Side-chain edits to a minibinder against a bacterial oxidoreductase

The target is a bacterial protein annotated as an aryl-alcohol dehydrogenase-like predicted oxidoreductase. Its site consists mostly of loops, with aromatic side chains interspersed among charged ones. All structures here are computed, and every effect on binding is a judgment drawn from a predicted interface rather than a measurement.

Target sequence: MEYRQLGASGLQVPVLSFGTATFGGGNDFFKGWGSTQVEEAKNLIDICLNAGVNLFDTADIYSDGLAEEVLGKAISGHNRDKLLLSTKSTFTFGEGPNNQGSSRFHILKQIEGSLKRLGTDYIDIYHMHGFDGNTPVEETLRVLDDLVESGKVRYIAASNFSGWHLMKSLGISEKYGWNKYVAHQVYYSLANREYEWELMPLALDQHVGAIIWSPLAAGRLGGKYGRNKPIPSDGRVAKGSSPVPEMAIKEEVFYNTVDVLHELAEETGKNVAQVALNWLVQRPTVSSIIIGARTEAQLQENLGAVGWNLSIEQVKKLDEASIVPPIYPYWHQWQNKSLNPTPDFYGKG

Starting binder, 94 residues: SLFSDMSDEDFERLMRRIARLARRSGEQNVLIMLQEVIMNLDADDVDELRRLFRRYLRSADDDDDEDERVARRIVEQLLRFMNRHLGPGSGSRR

Computed backbone of the complex, before any changes:
């Protein structure tokens, strides 16, 4: 397993991390949404650790805290010093007027709940799960800095921020000498490359590590899609959901990308999902990609995405097939490479 | 898939439980949680869930049942979310 620095921090993270969004659900309510129980979780965690995947990502809202509880029980037999735990808060948890956001009140309440459910006295990486536009950024960063000072949190990260949200936060932390967000958890894949427009240049400029969620775009990049499938004519397209030219372009680009994925899977002896994950691991700023699995077989398949590399020529093929025209101002900026240099996607091979 | 053995009765019970949670904890919070789960499903699970949601919306509407009204609204919003973010792949199975 390859390990990388998490942004500008001294923390080494595995290039694959394990997501627990489907943990919990020990009752009828969650059975339809993935109900990984403690014993199944223990087996998956053991496979992860044997492969060198020691970063586990969870959140307070996953199964109303049950995901954190299941993870906490499943890791209790392991040396805590060899594990990296990542959790999150921001979204509504519980009831009452102070039950959401990134205020001091909500963060302090949620971190105590997360520590208890996880059965530990510290979190390695604590994420703001989204941006709270109603709380002063200074209040959020001050309480996160206090948590790092107290030892309850070791590193702080953002998730699902806009570029100006993240840049403002980094600037305020710098101004007051507070701990900065070392990572940004973002949606990024061959099916959705919007991260590259502003957030990746920001991450390069500010040395922020990317942690990727949904790297296969909810399985769309898993190898089950092909160009020859018929489009249904059930009327939904003809009534109030007519495709716009932008959607038609995006759909064509998606199938061009899938065509190249199938070609490269044949060339490499890997599957389509493994090729898509391997491409993503090689992208600039990517520190780790979050893989999910409900079964040992799914986990072993995803673990097979690393330990080898696509060639530079194969990466270029995927890049060219998957590019979608960016929105303003990026299409304007990208025309002037001398003033707007792009990241080196093709580095030294 | 996670949903392949789920009867219409089982799915209806699931949606009623989701509606009751939404009424206690806030509908937006439940939507965010379900969106996170959907984005971590595989393609077969997404396709089956979309099929189950569409079938649920075609069933008889009971305007006197608050749980059913909440559940139907959640399903409508999740289908819009899936179509917007996962594309028109609803007919592109495989």
């Amino acid at each position: 397993m390859e390990y990388r620095q998490l942004g500008a921090s001294g923390l080494q993270v595995p290039v694959l991390s394990f997501g627990t969004a489907t943990f919990g659900g020990g009752n009828d309510f969650f059975k339809g949404w993935g109900s990984t129980q403690v014993e199944e979780a223990k087996n998956l965690i053991d496979i992860c650790l044997n492969a060198g995947v020691n970063l586990f990502d969870t959140a307070d809202i996953y199964s109303d805290g049950l995901a954190e509880e299941v993870l906490g029980k499943a890791i209790s037999g392991h040396n805590r010093d060899k594990l990296l735990l990542s959790t999150k808060s921001t979204f509504t948890f519980g009831e009452g007027p102070n039950n959401q956001g990134s205020s001091r009140f909500h963060i302090l309440k949620q971190i105590e709940g997360s520590l208890k459910r996880l059965g530990t006295d510290y979190i390695d990486i604590y994420h703001m799960h989204g941006f709270d536009g109603n709380t002063p950024v200074e209040e959020t960063l001050r309480v996160l800095d206090d948590l790092v000072e107290s030892g309850k949190v070791r590193y702080i990260a953002a998730s699902n921020f806009s570029g100006w949200h993240l840049m403002k936060s980094l600037g305020i932390s710098e101004k007051y000498g507070w701990n900065k967000y070392v990572a940004h958890q973002v949606y990024y894949s061959l099916a959705n490359r919007e991260y590259e427009w502003e957030l990746m240049p920001l991450a390069l400029d500010q040395h922020v590590g990317a942690i990727i969620w949904s790297p296969l775009a909810a399985g769309r990049l898993g190898g089950k899609y092909g160009r020859n499938k018929p489009i249904p004519s059930d009327g939904r397209v003809a009534k109030g959901s007519s495709p716009v030219p932008e959607m038609a372009i995006k759909e064509e680009v998606f199938y061009n990308t899938v065509d190249v994925l199938h070609e490269l899977a044949e060339e490499t002896g890997k599957n389509v999902a493994q090729v898509a994950l391997n491409w993503l691991v090689q992208r600039p700023t990517v520190s780790s990609i979050i893989i999910g699995a409900r079964t040992e077989a799914q986990l072993q398949e995803n673990l097979g995405a690393v330990g080898w590399n696509l060639s530079i020529e194969q990466v270029k093929k995927l890049d060219e097939a998957s590019i979608v025209p960016p929105i303003y101002p990026y299409w304007h900026q990208w025309q002037n490479k001398s003033l707007n240099p792009t990241p080196d996607f093709y580095g030294k091979g | 898939s996670l949903f392949s053995d789920m009867s219409d009765e089982d799915f209806e019970r699931l949606m009623r439980r989701i509606a009751r949670l939404a009424r206690r904890s806030g509908e937006q919070n439940v939507l965010i949680m379900l969106q996170e789960v959907i984005m971590n499903l595989d393609a077969d699970d997404v396709d089956e869930l979309r099929r189950l949601f569409r079938r649920y919306l075609r069933s008889a509407d009971d305007d006197d049942d608050e749980d059913e009204r909440v559940a139907r609204r959640i399903v409508e919003q999740l289908l819009r979310f899936m179509n917007r973010h996962l594309g028109p792949g609803s007919g592109s199975r495989r």

The binder's second helix supplies much of the interface: L34, V37 and I38 lie against target W33, E36 hydrogen bonds to target H129, and M39 meets target Y187 and W213. In the third helix, D44 and D45 form salt bridges with target K224 and R294. All edits are to the binder, and each variant is compared with the parent sequence, meaning the best design so far.

R17->I/M39->I/S90->A is predicted to weaken binding greatly. No reliable pose emerges, so only the old contacts can be read. Binder R17 rests against target D28, while M39 reaches target Y187 and W213 and hydrogen bonds through its backbone to S214. A shorter, branched isoleucine may fit those rings poorly, though the edits cannot be separated.

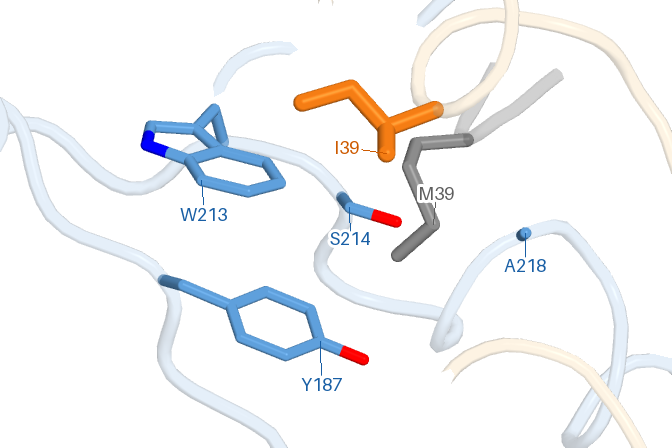
M39->I beside target Y187, W213 and S214, with the old side chain gray, the new one orange and target residues blue. Only one of the repeated predictions is pictured each time, with dashes for its possible hydrogen bonds; the discussion ignores those that don't recur across predictions.

With R17->W/N29->S/E36->L, predicted binding is much weaker, and again the binder cannot be placed with confidence. In the parent sequence, N29 hydrogen bonds to the backbone of target T92, and E36 to target H129. A leucine side chain cannot make the latter bond, which is one plausible cost.

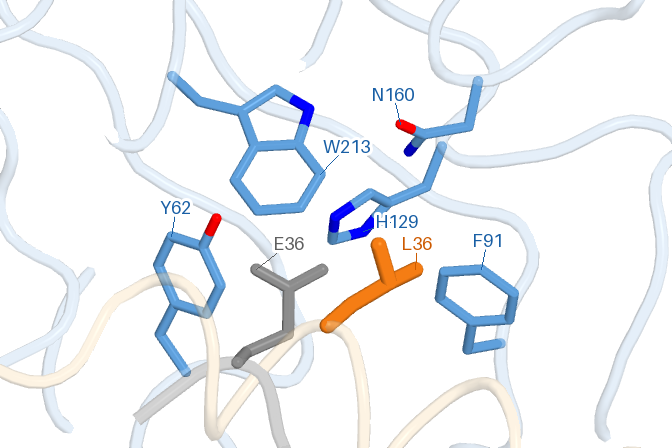
E36->L among target Y62, F91 and H129.

L2->M/L14->S outperforms the parent sequence in silico. In the N-terminal loop, M2 keeps leucine's contacts with target W33 and R294 and adds G34, while S14 in the first helix largely lets go of target F29. Elsewhere, binder D42 gains a hydrogen bond to target Q298 and N40 meets target A21, so the benefit may be partly indirect. Both edits are carried forward.

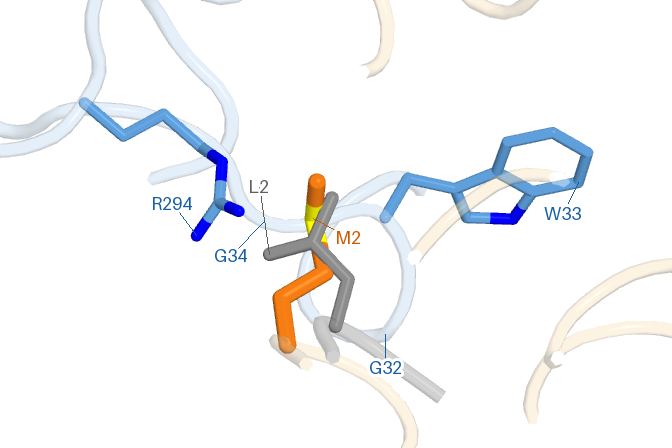
L2->M near target W33, G34 and R294.

Predicted binding is reduced for L34->E/R54->V. Binder position 34 leaves target W33 to hydrogen bond with N27 and touch F29, and position 54 in the third helix loses a faint contact with target D234. The pose moves, and binder I18 also loses W33. The new polar bond probably does not repay the lost nonpolar cover on that ring.

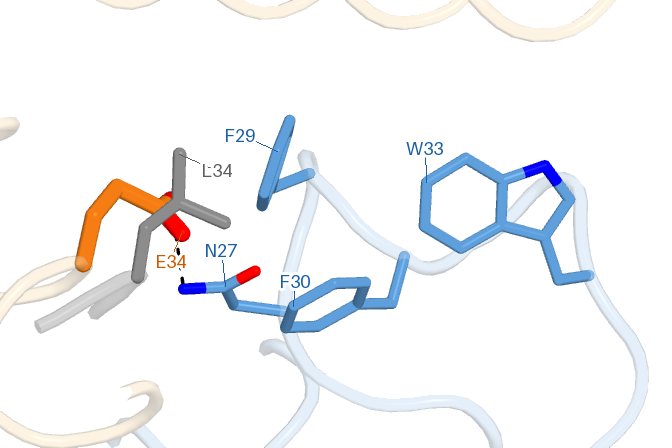
L34->E with target N27, F29 and W33.

S14->I/D45->V/L86->Y underperforms in silico. I14 regains contact with target F29, but V45 gives up the salt bridge to target R294. In the fourth helix, Y86 stays against target A218 while losing R220, including a backbone hydrogen bond. The binder settles differently, and either loss could contribute.

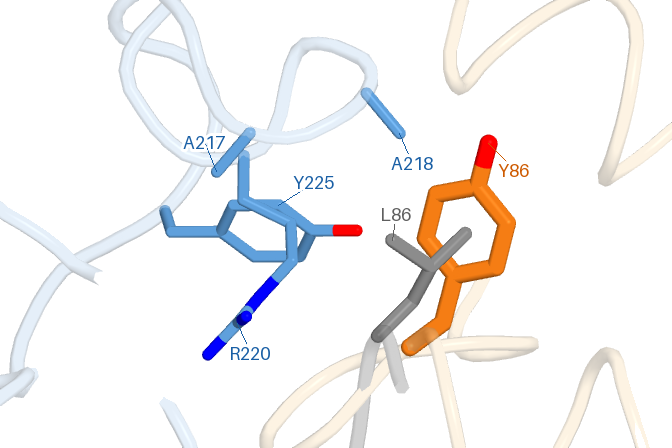
L86->Y beside target A218 and R220.

For R17->I/D42->I, predicted binding is weaker. Binder R17 loses its salt bridge with target D28, and loop residue D42 loses both a salt bridge with target R294 and its bond to Q298. The isoleucines find contacts of their own, I17 with target D28 and F29 and I42 with target T22, G292 and R294, but the binder shifts and E36 loses its bond to target H129. Nonpolar contact seems a poor substitute for these charge pairs.

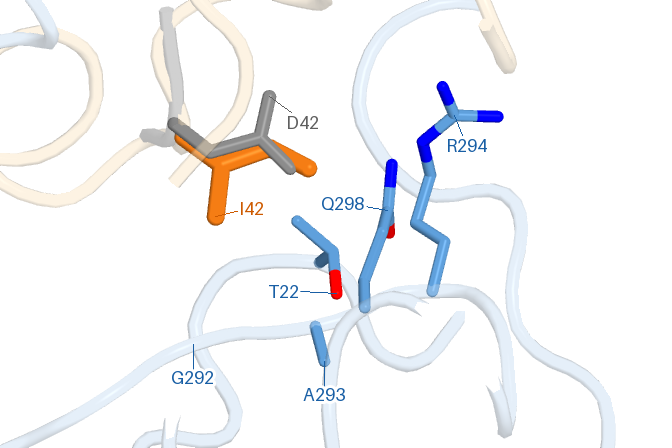
D42->I near target T22, R294 and Q298, with the old binder laid onto the new pose.

S90->L/S92->E leaves predicted binding essentially unchanged. In the C-terminal tail, L90 lies against target K224 and Y225, where serine made a backbone hydrogen bond to Y225. Position 92 only grazes the target before and after, and binder D42 loses its bond to target Q298. Gains and losses may cancel, and the variant is not kept.

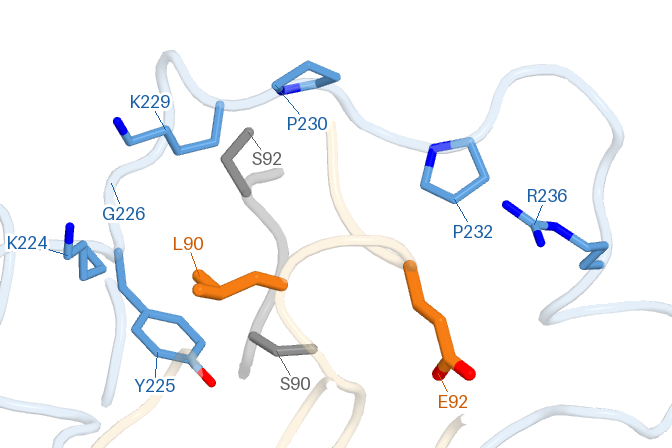
S90->L/S92->E near target K224, Y225 and P232.

L21->E/L86->F/S90->P underperforms by a wide margin in silico. F86 preserves the contacts with target A218 and R220, and P90 touches target K224 and Y225 without serine's backbone bond. In the first helix, E21 gives up target F29 and finds no steady partner. A carboxylate may be unwelcome near target D64, although this variant does not isolate that effect.

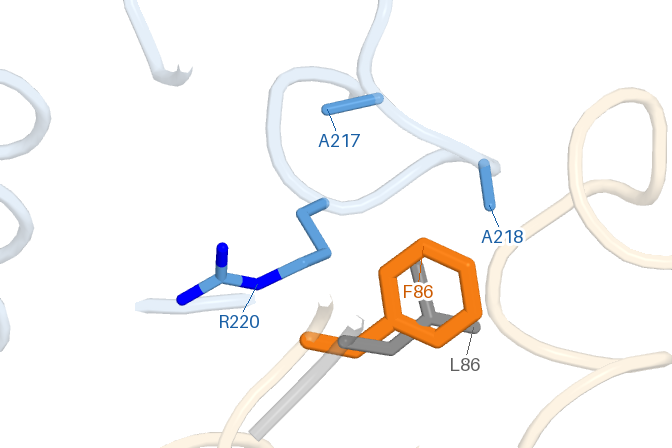
L86->F beside target A217, A218 and R220.

Predicted binding is sharply reduced with L34->Q/E36->Q/L41->I. Like glutamate earlier, Q34 trades target W33 for N27 and F29 in a shifted pose. Q36 touches target F91 but loses the hydrogen bonds that E36 makes to target Y62 and H129, while loop position 41 remains marginal. The pattern suggests a need for a nonpolar residue at 34 and perhaps a full negative charge at 36.

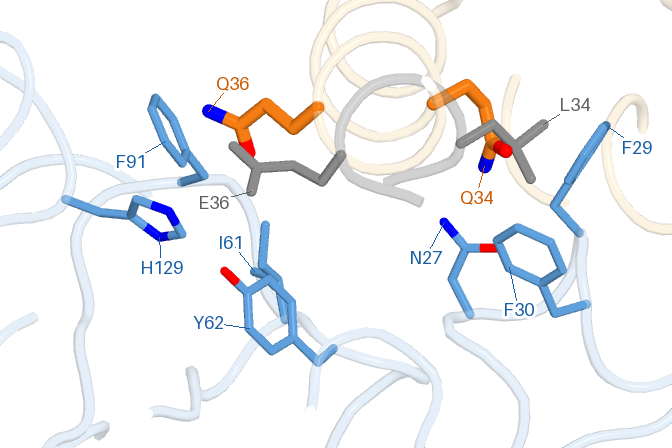
L34->Q/E36->Q with target N27, F29, Y62, F91 and H129.

L41->V/D42->H/L86->D is predicted to weaken binding substantially. V41 makes only glancing contacts. H42 hydrogen bonds to target E301 but forfeits the R294 salt bridge, and D86 loses target A218 and scarcely reaches R220 as the pose changes. Placing an acid near an arginine apparently does not replace what leucine provided.

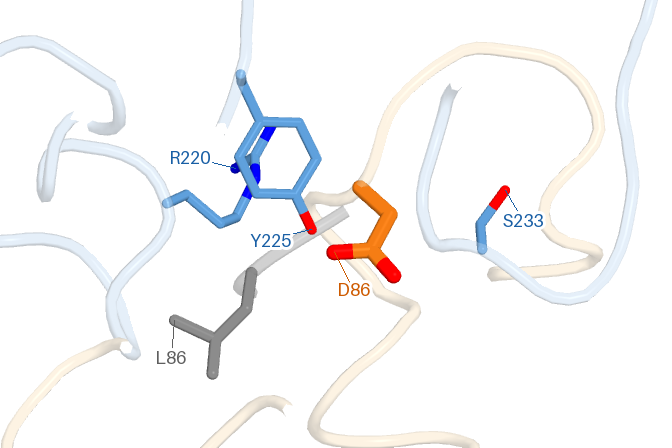
L86->D near target R220 and Y225, with the old binder laid onto the new pose.

With N29->A/L41->M/S90->L, predicted binding is improved. M41 settles against target W33, which leucine only brushed, and L90 spans target K224, Y225 and P232. A29 still touches target T92, without the hydrogen bond. Since S90->L appeared earlier in a neutral variant, methionine's longer reach is an appealing explanation, but no edit is isolated. All three join the parent sequence.

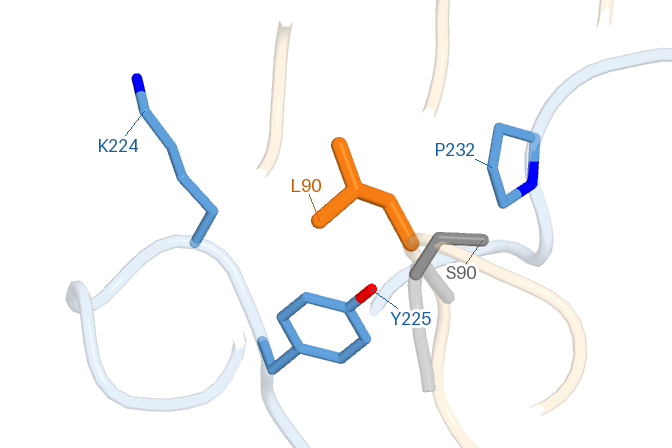
S90->L beside target K224, Y225 and P232.

I18->V/S92->E/R93->S performs about the same as the parent sequence in silico and is not kept. The smaller V18 draws back from target W33, the two tail positions lose target R227, and binder R54 loses a salt bridge to target D234. The contacts do not explain why these losses cost so little.

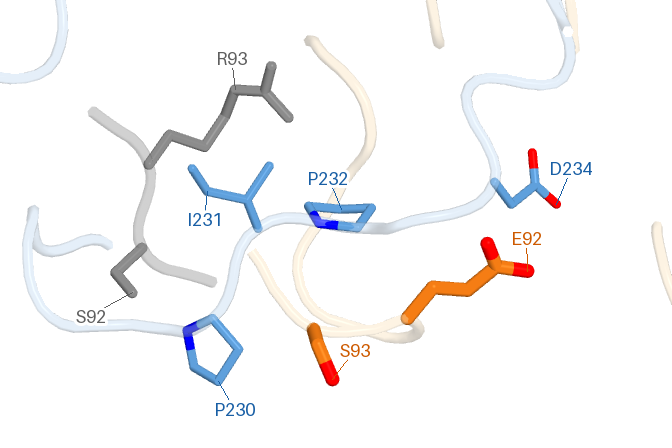
S92->E/R93->S near target P230, P232 and D234, with the old binder laid onto the new pose.

L21->K/N40->S/H85->Q is predicted to strengthen binding. K21 exchanges contact with target F29 for a salt bridge to D64. S40 loosens its contact with target A21, position 85 still only skims target R220, and binder R54 again loses target D234. The new charge pair is the likeliest contributor and fits the poor result with glutamate at 21, though both came with other edits. All three edits are kept.

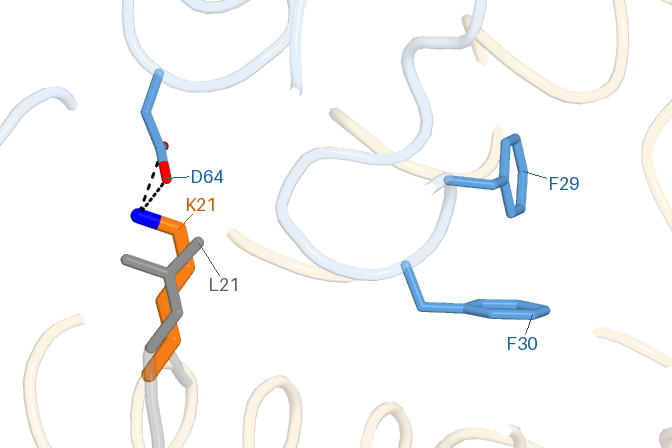
L21->K with target F29, F30 and D64.

The best design overall carries L2->M/L14->S/L21->K/N29->A/N40->S/L41->M/H85->Q/S90->L. Its interface is confidently modelled, and its predicted binding is far stronger than that of the start.

Final sequence: SMFSDMSDEDFERSMRRIARKARRSGEQAVLIMLQEVIMSMDADDVDELRRLFRRYLRSADDDDDEDERVARRIVEQLLRFMNRQLGPGLGSRR

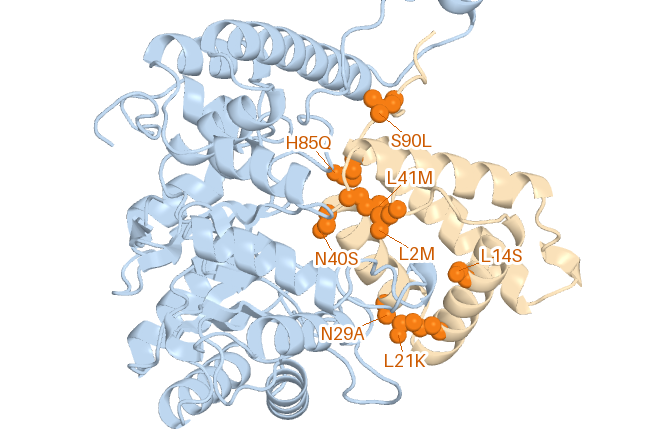
The final complex, with the target pale blue, the binder pale orange and side chains that differ from the start as orange spheres.

For this target, the predictions favor a nonpolar cluster around target W33, including binder L34, V37, M41, L49 and F53, along with methionine at 39 against target Y187 and W213. They also favor leucine at 86 against target A218 and R220. Around these sit matched polar groups: binder E36 for target Y62 and H129, D42 and D45 for target R294, D44 for target K224, and K21 for target D64. Small residues are tolerated at binder positions 14, 29 and 40, and tail positions 92 and 93 appear permissive. With the caveat that every edit was tried in combination, the predictions argue against polar residues at 34, an acid at 21, isoleucine at 17 or 39, aromatic or acidic replacements at 86, and removing the carboxylates at 36, 42 or 45.